# Designing a minibinder against a LysR-type helix-turn-helix protein

A tryptophan, the only one in the target's sequence, lies in a largely helical site among alanines, leucines and scattered charged residues. The target is an HTH lysR-type domain-containing protein from Alphaproteobacteria, possibly just one domain of it.

Target sequence: MLLMKRPIDWDDQRAFLAVLEEGSLSAAARRMGVAQPTMRARIEALERALDTTLFTRSVRGLVPTEQARALGDAARAMARASEAFVRSIGPAG

The binder has 86 residues and meets the site with two helices joined by a loop.

Starting design: SSDDDEDEEELEALESELRSLLIFLKMLYGFFERGLEILAKAKDRGNEEAAEEVREAVEEILSLIEEYEKKAEEVRKEIEEVKRRQ

Co-folded model of the target and the binder:
């Protein structure tokens, strides 16, 4: 089908990583300065786009699926690559 | 029979799982292609430390691709096995 040139929107990536790192929608929403329903809608939209579940509920809160951990690893790897490249074009260190 | 109905339900679930894995793989391939572009630019700048960092990130993405390609292949084999029983 269509090749995705950008895997997910930048705002959706940051929202996703906040939820992954905080383990709850409310904590992630506070961290991002948005309402919790907005955070939930972004996560649900991402799950629809990927046709997969990223978080399940437990008594201890949100539990990331294997796909969510992989998405997090990929997003962090790309952030590291982008930062390293930006450093390569900056002042000589 | 009820066995045929169960095989059809199993087949539908497996095909849905495969579709989800392939969508996820397309996303990982996108990350990989972007990472290779960044790596090429870092190497063109001659900054070996930055190029090494970018290469490590690209290798992480490649490892995820290989893992998910294996998962998709396993699901494909299960689909073929169910179809063989029909």
């Amino acid at each position: 089908m269509l090749l995705m040139k950008r895997p997910i929107d930048w705002d959706d990536q940051r929202a996703f990583l906040a939820v992954l790192e905080e383990g709850s929608l409310s904590a992630a929403a506070r961290r991002m300065g948005v309402a919790q329903p907005t955070m939930r809608a972004r996560i649900e939209a991402l799950e629809r786009a990927l046709d997969t579940t990223l978080f399940t509920r437990s008594v201890r809160g949100l539990v990331p699926t294997e796909q969510a951990r992989a998405l997090g690893d990929a997003a962090r790897a790309m952030a590291r690559a982008s930062e390293a490249f930006v450093r390569s074009i900056g002042p000589a260190g | 029979s009820s066995d045929d109905d169960e095989d059809e339900e199993e087949l539908e679930a497996l095909e849905s799982e495969l579709r989800s894995l392939l969508i996820f793989l397309k996303m990982l391939y996108g990350f990989f292609e972007r990472g290779l572009e960044i790596l090429a630019k870092a190497k063109d700048r001659g900054n070996e430390e930055a190029a090494e960092e970018v290469r490590e990130a690209v290798e992480e993405i490649l490892s995820l691709i290989e893992e998910y390609e294996k998962k998709a292949e396993e699901v494909r084999k299960e689909i073929e096995e169910v179809k063989r029983r029909q």

All structures and effects described here come from computation, not experiment. Each candidate is made from the incumbent, the best design so far, and compared with it. Substituted residues always belong to the binder, and the residues they contact belong to the target.

## 1. F24P, V54K and K71Y

F24, in the first helix, lies against the target's Q67, A70 and L71. In the second helix, V54 touches A81 and K71 forms a salt bridge with E66. Together the substitutions are expected to hurt badly. No reliable binding arrangement emerges. Proline may disrupt the helix, and lysine may bring charge into a nonpolar contact.

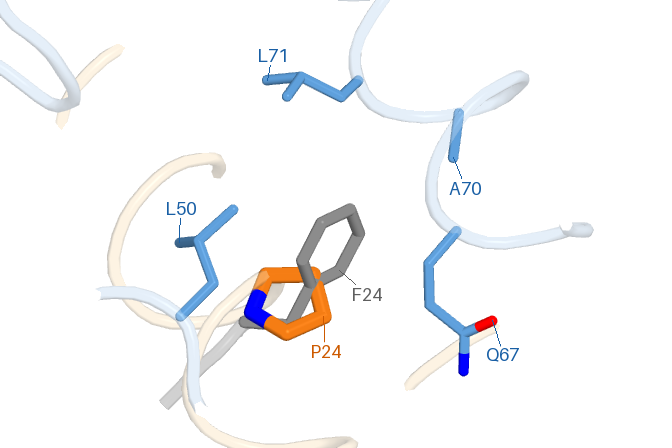
F24P, with the variant overlaid on the earlier pose, shows the old side chain in gray, the new one in orange and target L50, Q67, A70 and L71 in blue. Each close-up shows one of several predicted models, with close polar atoms joined by dashes; only those that persist from model to model count as bonds in the text.

## 2. F24P, E33V and E60D

F24 again gives way to proline. E33 has no lasting target contact, while E60 pairs with the target's R80. A large drop in affinity is expected. P24 keeps only L71, V33 stays clear of the target, and D60 retains the salt bridge. Binder L64 and Y68 both lose A70. Proline is a plausible cause, though it is not tested alone.

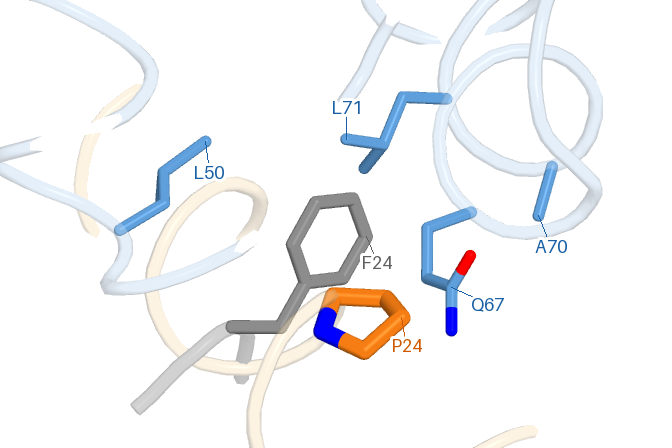
F24P is shown with target L50, Q67, A70 and L71.

## 3. F24W, E53L and K71A

F24 covers the patch around target L71, E53 touches A84 and pairs with R87, and K71 pairs with E66. This candidate is expected to reduce affinity sharply, and its placement on the target is uncertain. Tryptophan may be too bulky here, and losing the salt bridges may add to the cost.

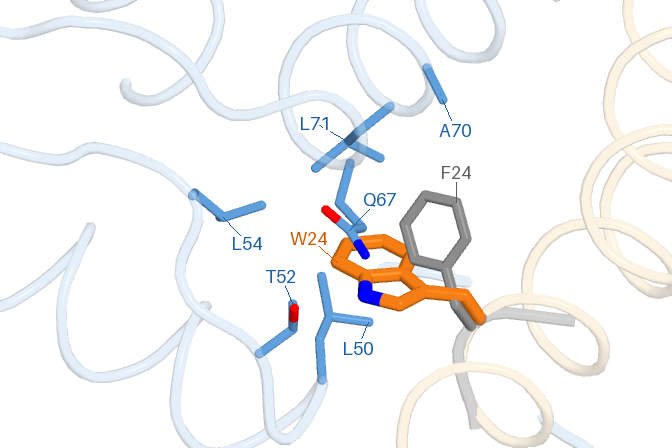
F24W, overlaid on the earlier pose, appears beside target L50, Q67, A70 and L71.

## 4. F31T, I38V and E53Y

F31 rests on the target's P7, A74 and M78, I38 on A81 and F85, and E53 on A84 while pairing with R87. The set is expected to hurt severely. No dependable complex is predicted, perhaps because threonine and valine withdraw nonpolar bulk while tyrosine removes a charge pair.

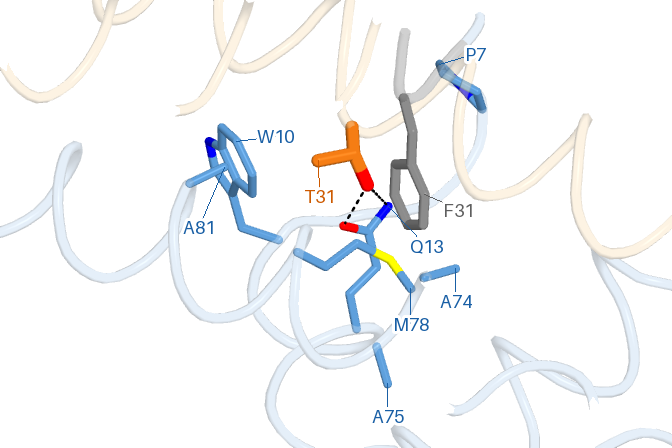
F31T is shown near target P7, W10, Q13, A74 and M78.

## 5. V54I

V54 touches only the target's A81. Isoleucine is expected to enhance affinity, and this candidate becomes the incumbent. I54 keeps A81 and reaches F85, so its extra carbon probably fills space beside the aromatic ring. Elsewhere, binder F31 gains Q13 and E60 gains A77.

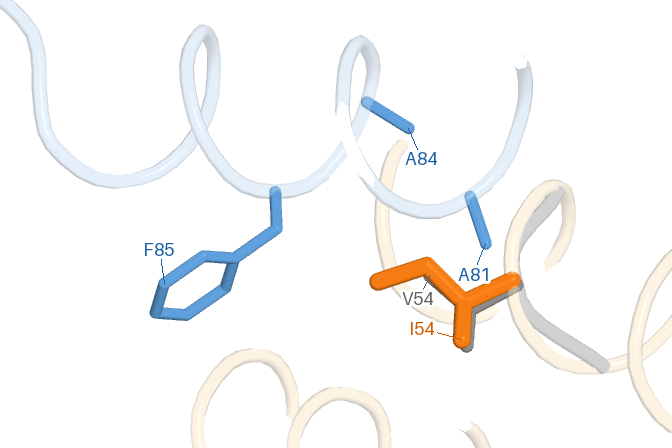
V54I faces target A81, A84 and F85.

## 6. F24I and L64F

In the incumbent, F24 touches the target's L50, A70 and L71, and L64 touches A70, D73 and A74. The pair is expected to help, and both are carried forward. I24 sits against Q67 and L71, F64 covers D73 and A74, and binder S20 now hydrogen-bonds to Q67. Moving the ring from one helix to the other may improve the fit, but neither substitution can take the credit alone.

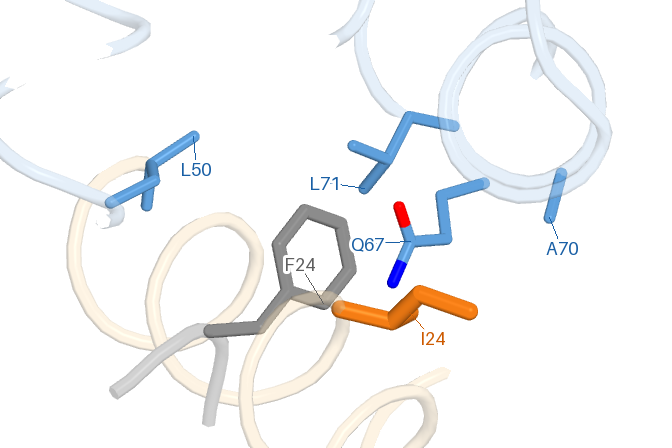
F24I is shown with target L50, Q67, A70 and L71.

## 7. I38F

I38 lies against the target's A81 and F85. Phenylalanine is expected to leave affinity about the same, so the incumbent stays. The ring adds M78 and S82, but the contacts do not explain why this wider coverage brings no gain.

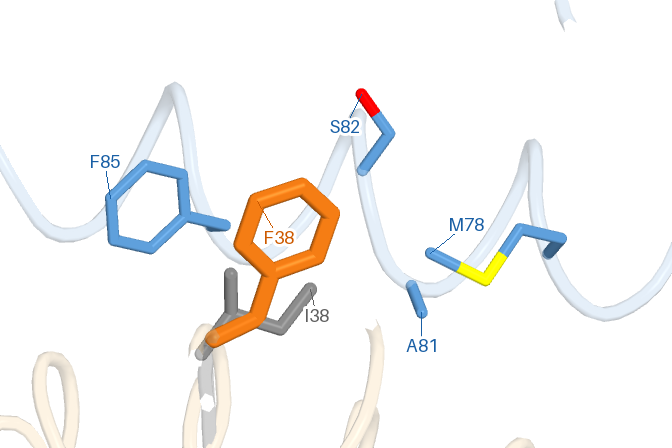
I38F appears among target M78, A81, S82 and F85.

## 8. R34K and A50L

R34 rests on the target's M78, while binder A50, near the loop, only grazes A84 and S88. These substitutions are expected to hurt considerably. K34 adds W10 and the new leucine meets A84 and F85, but binder N47 loses S88, and contacts with Q67 and I8 also disappear. The leucine may wedge the loop away from the target.

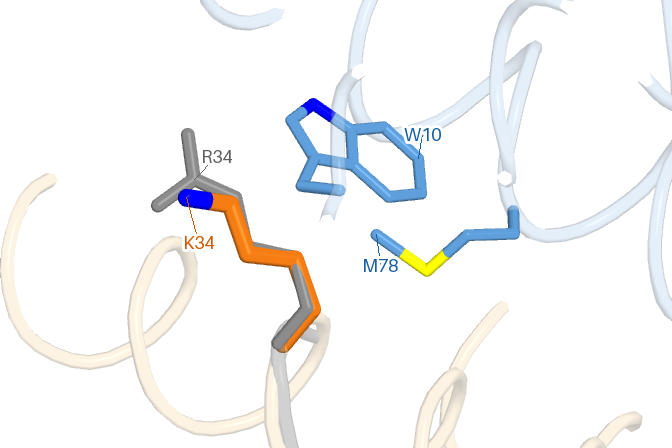
R34K is shown beside target W10 and M78.

## 9. I23M, G30N and E60Q

I23 touches the target's L50 and T52, G30 skims Q13, and E60 lies on A77 while pairing with R80. Affinity is expected to fall steeply. M23 loses T52, N30 finds no stable partner, and Q60 holds R80 through a hydrogen bond instead of a salt bridge. Weaker charge attraction and looser packing of the first helix could both contribute.

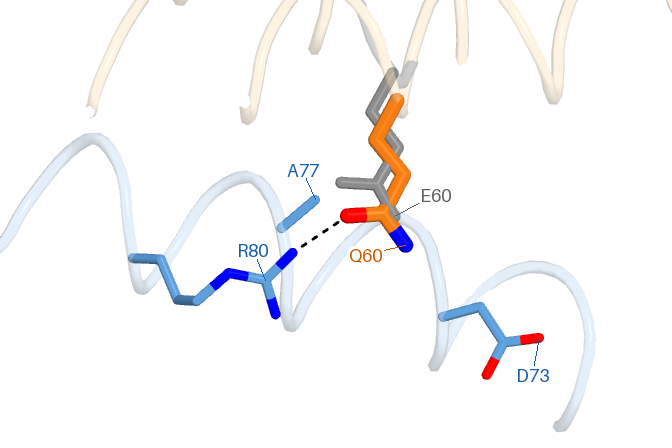
E60Q is shown with target D73, A77 and R80.

## 10. K41E, E60D and Y68E

K41 leans on the target's F85, E60 engages A77 and R80, and Y68 brushes A70. The combination is expected to reduce affinity. E41 keeps F85, D60 keeps the salt bridge but loses A77, and E68 makes no lasting contact. Aspartate may be too short to supply both charge and packing.

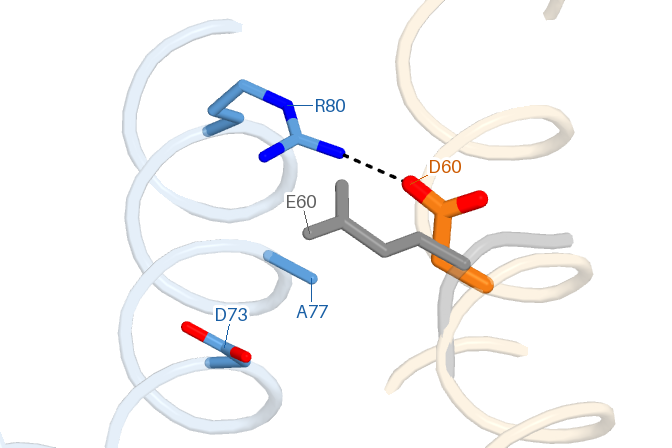
E60D appears beside target D73, A77 and R80.

## 11. I23L, L28T and R45I

I23 contacts the target's L50 and T52, L28 contacts L71, and R45 contacts I89. This trio is expected to hurt a great deal. L23 keeps the same partners, whereas T28 and I45 make only glancing contacts. Shortening these side chains probably loosens the first helix's hold.

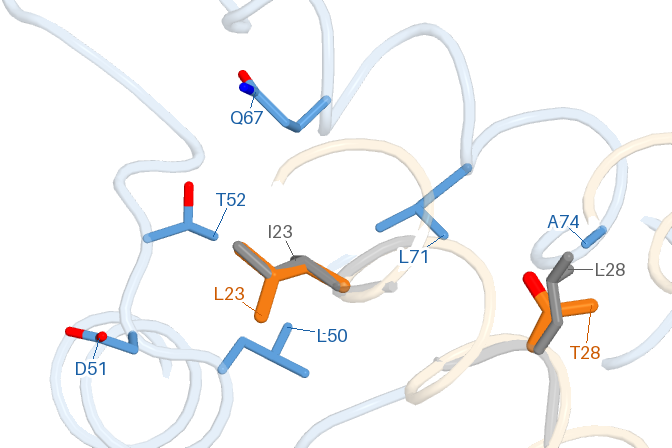
I23L and L28T are shown with target L50, T52, L71 and A74.

## 12. R19H, E60L and Y68L

R19 forms a salt bridge with the target's D51, E60 forms one with R80, and Y68 lightly meets A70. The candidate is expected to reduce affinity greatly. H19 and L68 have no persistent partners, and L60 scarcely reaches A77 and R80. The lost charge pairs are a likely explanation.

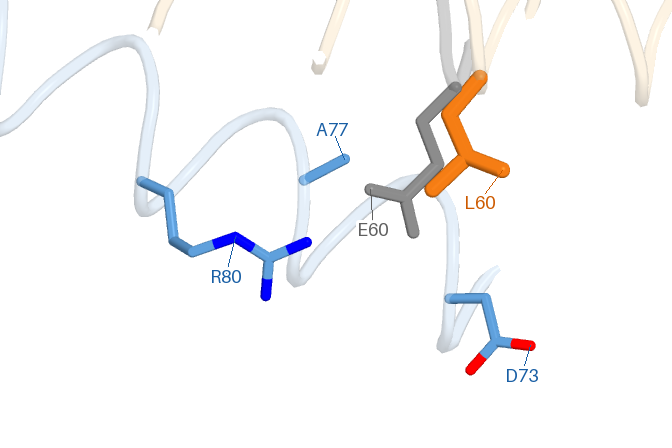
E60L is shown near target D73, A77 and R80.

## 13. G30A, R34K and I38F

G30 skims the target's Q13, R34 touches M78, and I38 touches A81 and F85. Together these are expected to enhance affinity, and all enter the incumbent. A30 meets I8, K34 lies against W10 and M78, and F38 spans W10, M78, A81, S82 and F85. Binder F31 also gains F16.

Since I38F alone makes little difference, lysine may leave room for the ring to reach W10, or alanine may steady the helix. The presence of R34K here also points to A50L as the likelier problem in candidate 8.

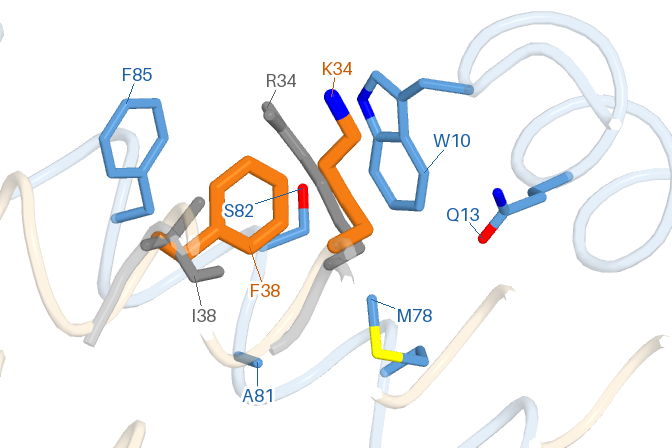
I38F and R34K are shown with target W10, M78, A81, S82 and F85.

## 14. S20D and G35A

S20 hydrogen-bonds to the target's Q67, and G35 is just within reach of M78. The pair is expected neither to help nor to hurt, and is not kept. D20 preserves the hydrogen bond and lies closer against Q67, while A35 touches M78. These additions may be too small to matter.

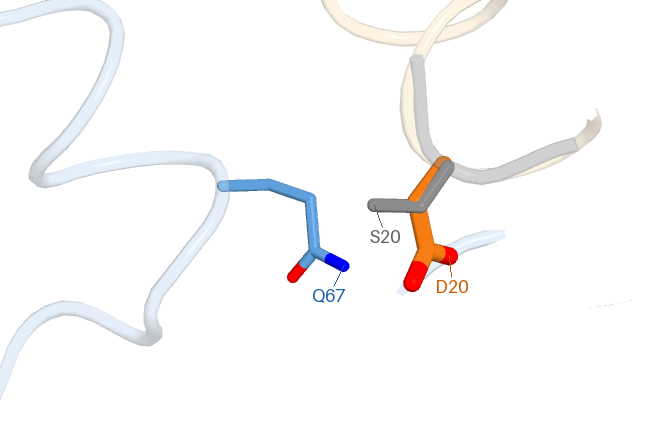
S20D is shown beside target Q67.

## 15. K77A

Binder K77, late in the second helix, has no lasting target contact. No real change in affinity is expected, and the incumbent stands. The alanine also stays away from the target, consistent with a position outside the interface.

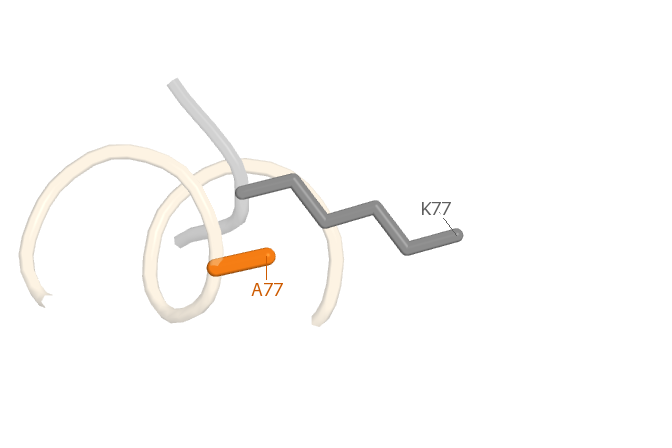
K77A is shown with no target residue close enough to draw.

## 16. L14A

L14, early in the first helix, has no regular partner on the target. Expected affinity is essentially unchanged, and the substitution is left behind. A14 makes no stable contact either, which probably explains the indifference.

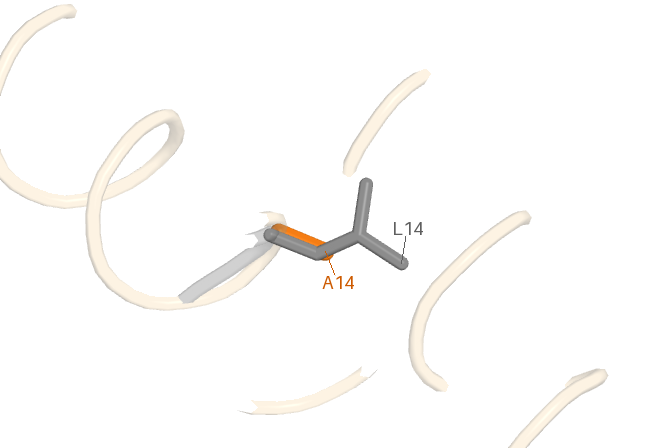
L14A is shown without any nearby target residue.

## 17. S20D and I23A

S20 hydrogen-bonds to the target's Q67, and I23 touches L50, T52 and Q67. The expected effect is neutral, so the incumbent remains. D20 holds Q67, while A23 still meets L50 and T52. Bulk at position 23 seems dispensable, at least alongside D20.

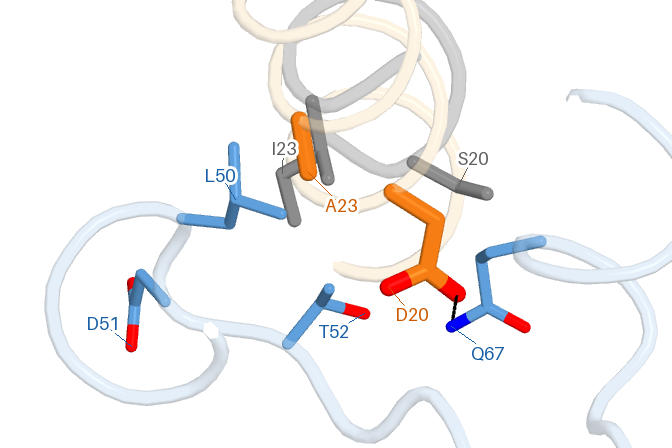
I23A and S20D appear with target L50, D51, T52 and Q67.

## 18. K26N and K41E

K26 lies on the target's L50 and K41 on F85. Affinity is expected to hold steady, and neither substitution is adopted. N26 and E41 keep those partners, suggesting that these contacts do not need positive charge. That makes E60D or Y68E the likelier source of the loss in candidate 10.

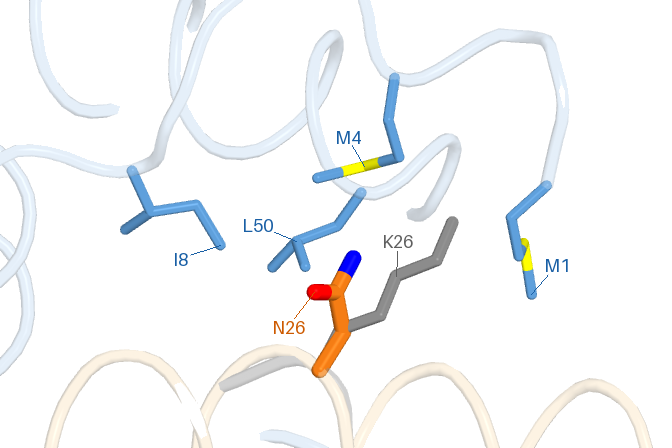
K26N is shown near target M1, M4, I8 and L50.

## The final design

The overall best is candidate 13, which carries F24I, G30A, R34K, I38F, V54I and L64F. It is expected to bind far better than the starting design, and its interface is modelled with confidence.

Final sequence: SSDDDEDEEELEALESELRSLLIILKMLYAFFEKGLEFLAKAKDRGNEEAAEEIREAVEEILSFIEEYEKKAEEVRKEIEEVKRRQ

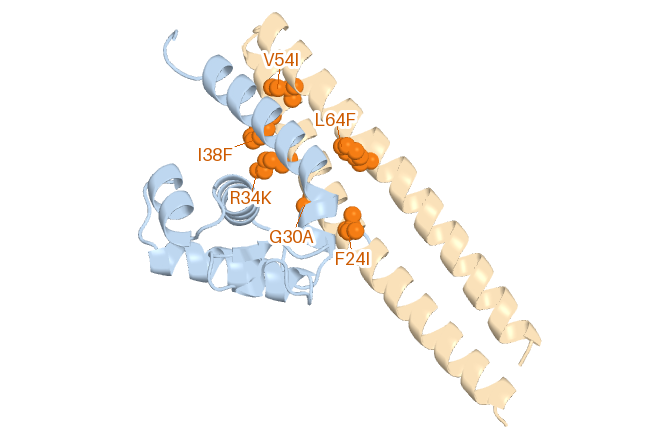
The final complex shows the target in pale blue, the binder in pale orange and side chains that differ from the start as orange spheres.

## What this target wants from a binder

The predictions favor a continuous nonpolar face. Binder I24, M27 and L28 gather around target L71, F31 covers F16, A74 and M78, and F64 covers D73 and A74. Further along, F38 and K34 meet target W10 and M78, with small A30 against I8. Isoleucine at binder position 54, reaching A81 and F85, is the only gain traced to a single substitution.

At the edges, the predictions favor keeping binder E60 against R80, E53 against R87, a long side chain at 45 and a hydrogen-bonding one at 20. Positions 14 and 77 tolerate alanine, and 26 and 41 do not appear to need lysine.

The predictions argue against proline or tryptophan at binder position 24, threonine at 28 or 31, bulk at 50, lysine at 54 and replacing E60. Each was tested only alongside other substitutions, so these cautions remain inferences.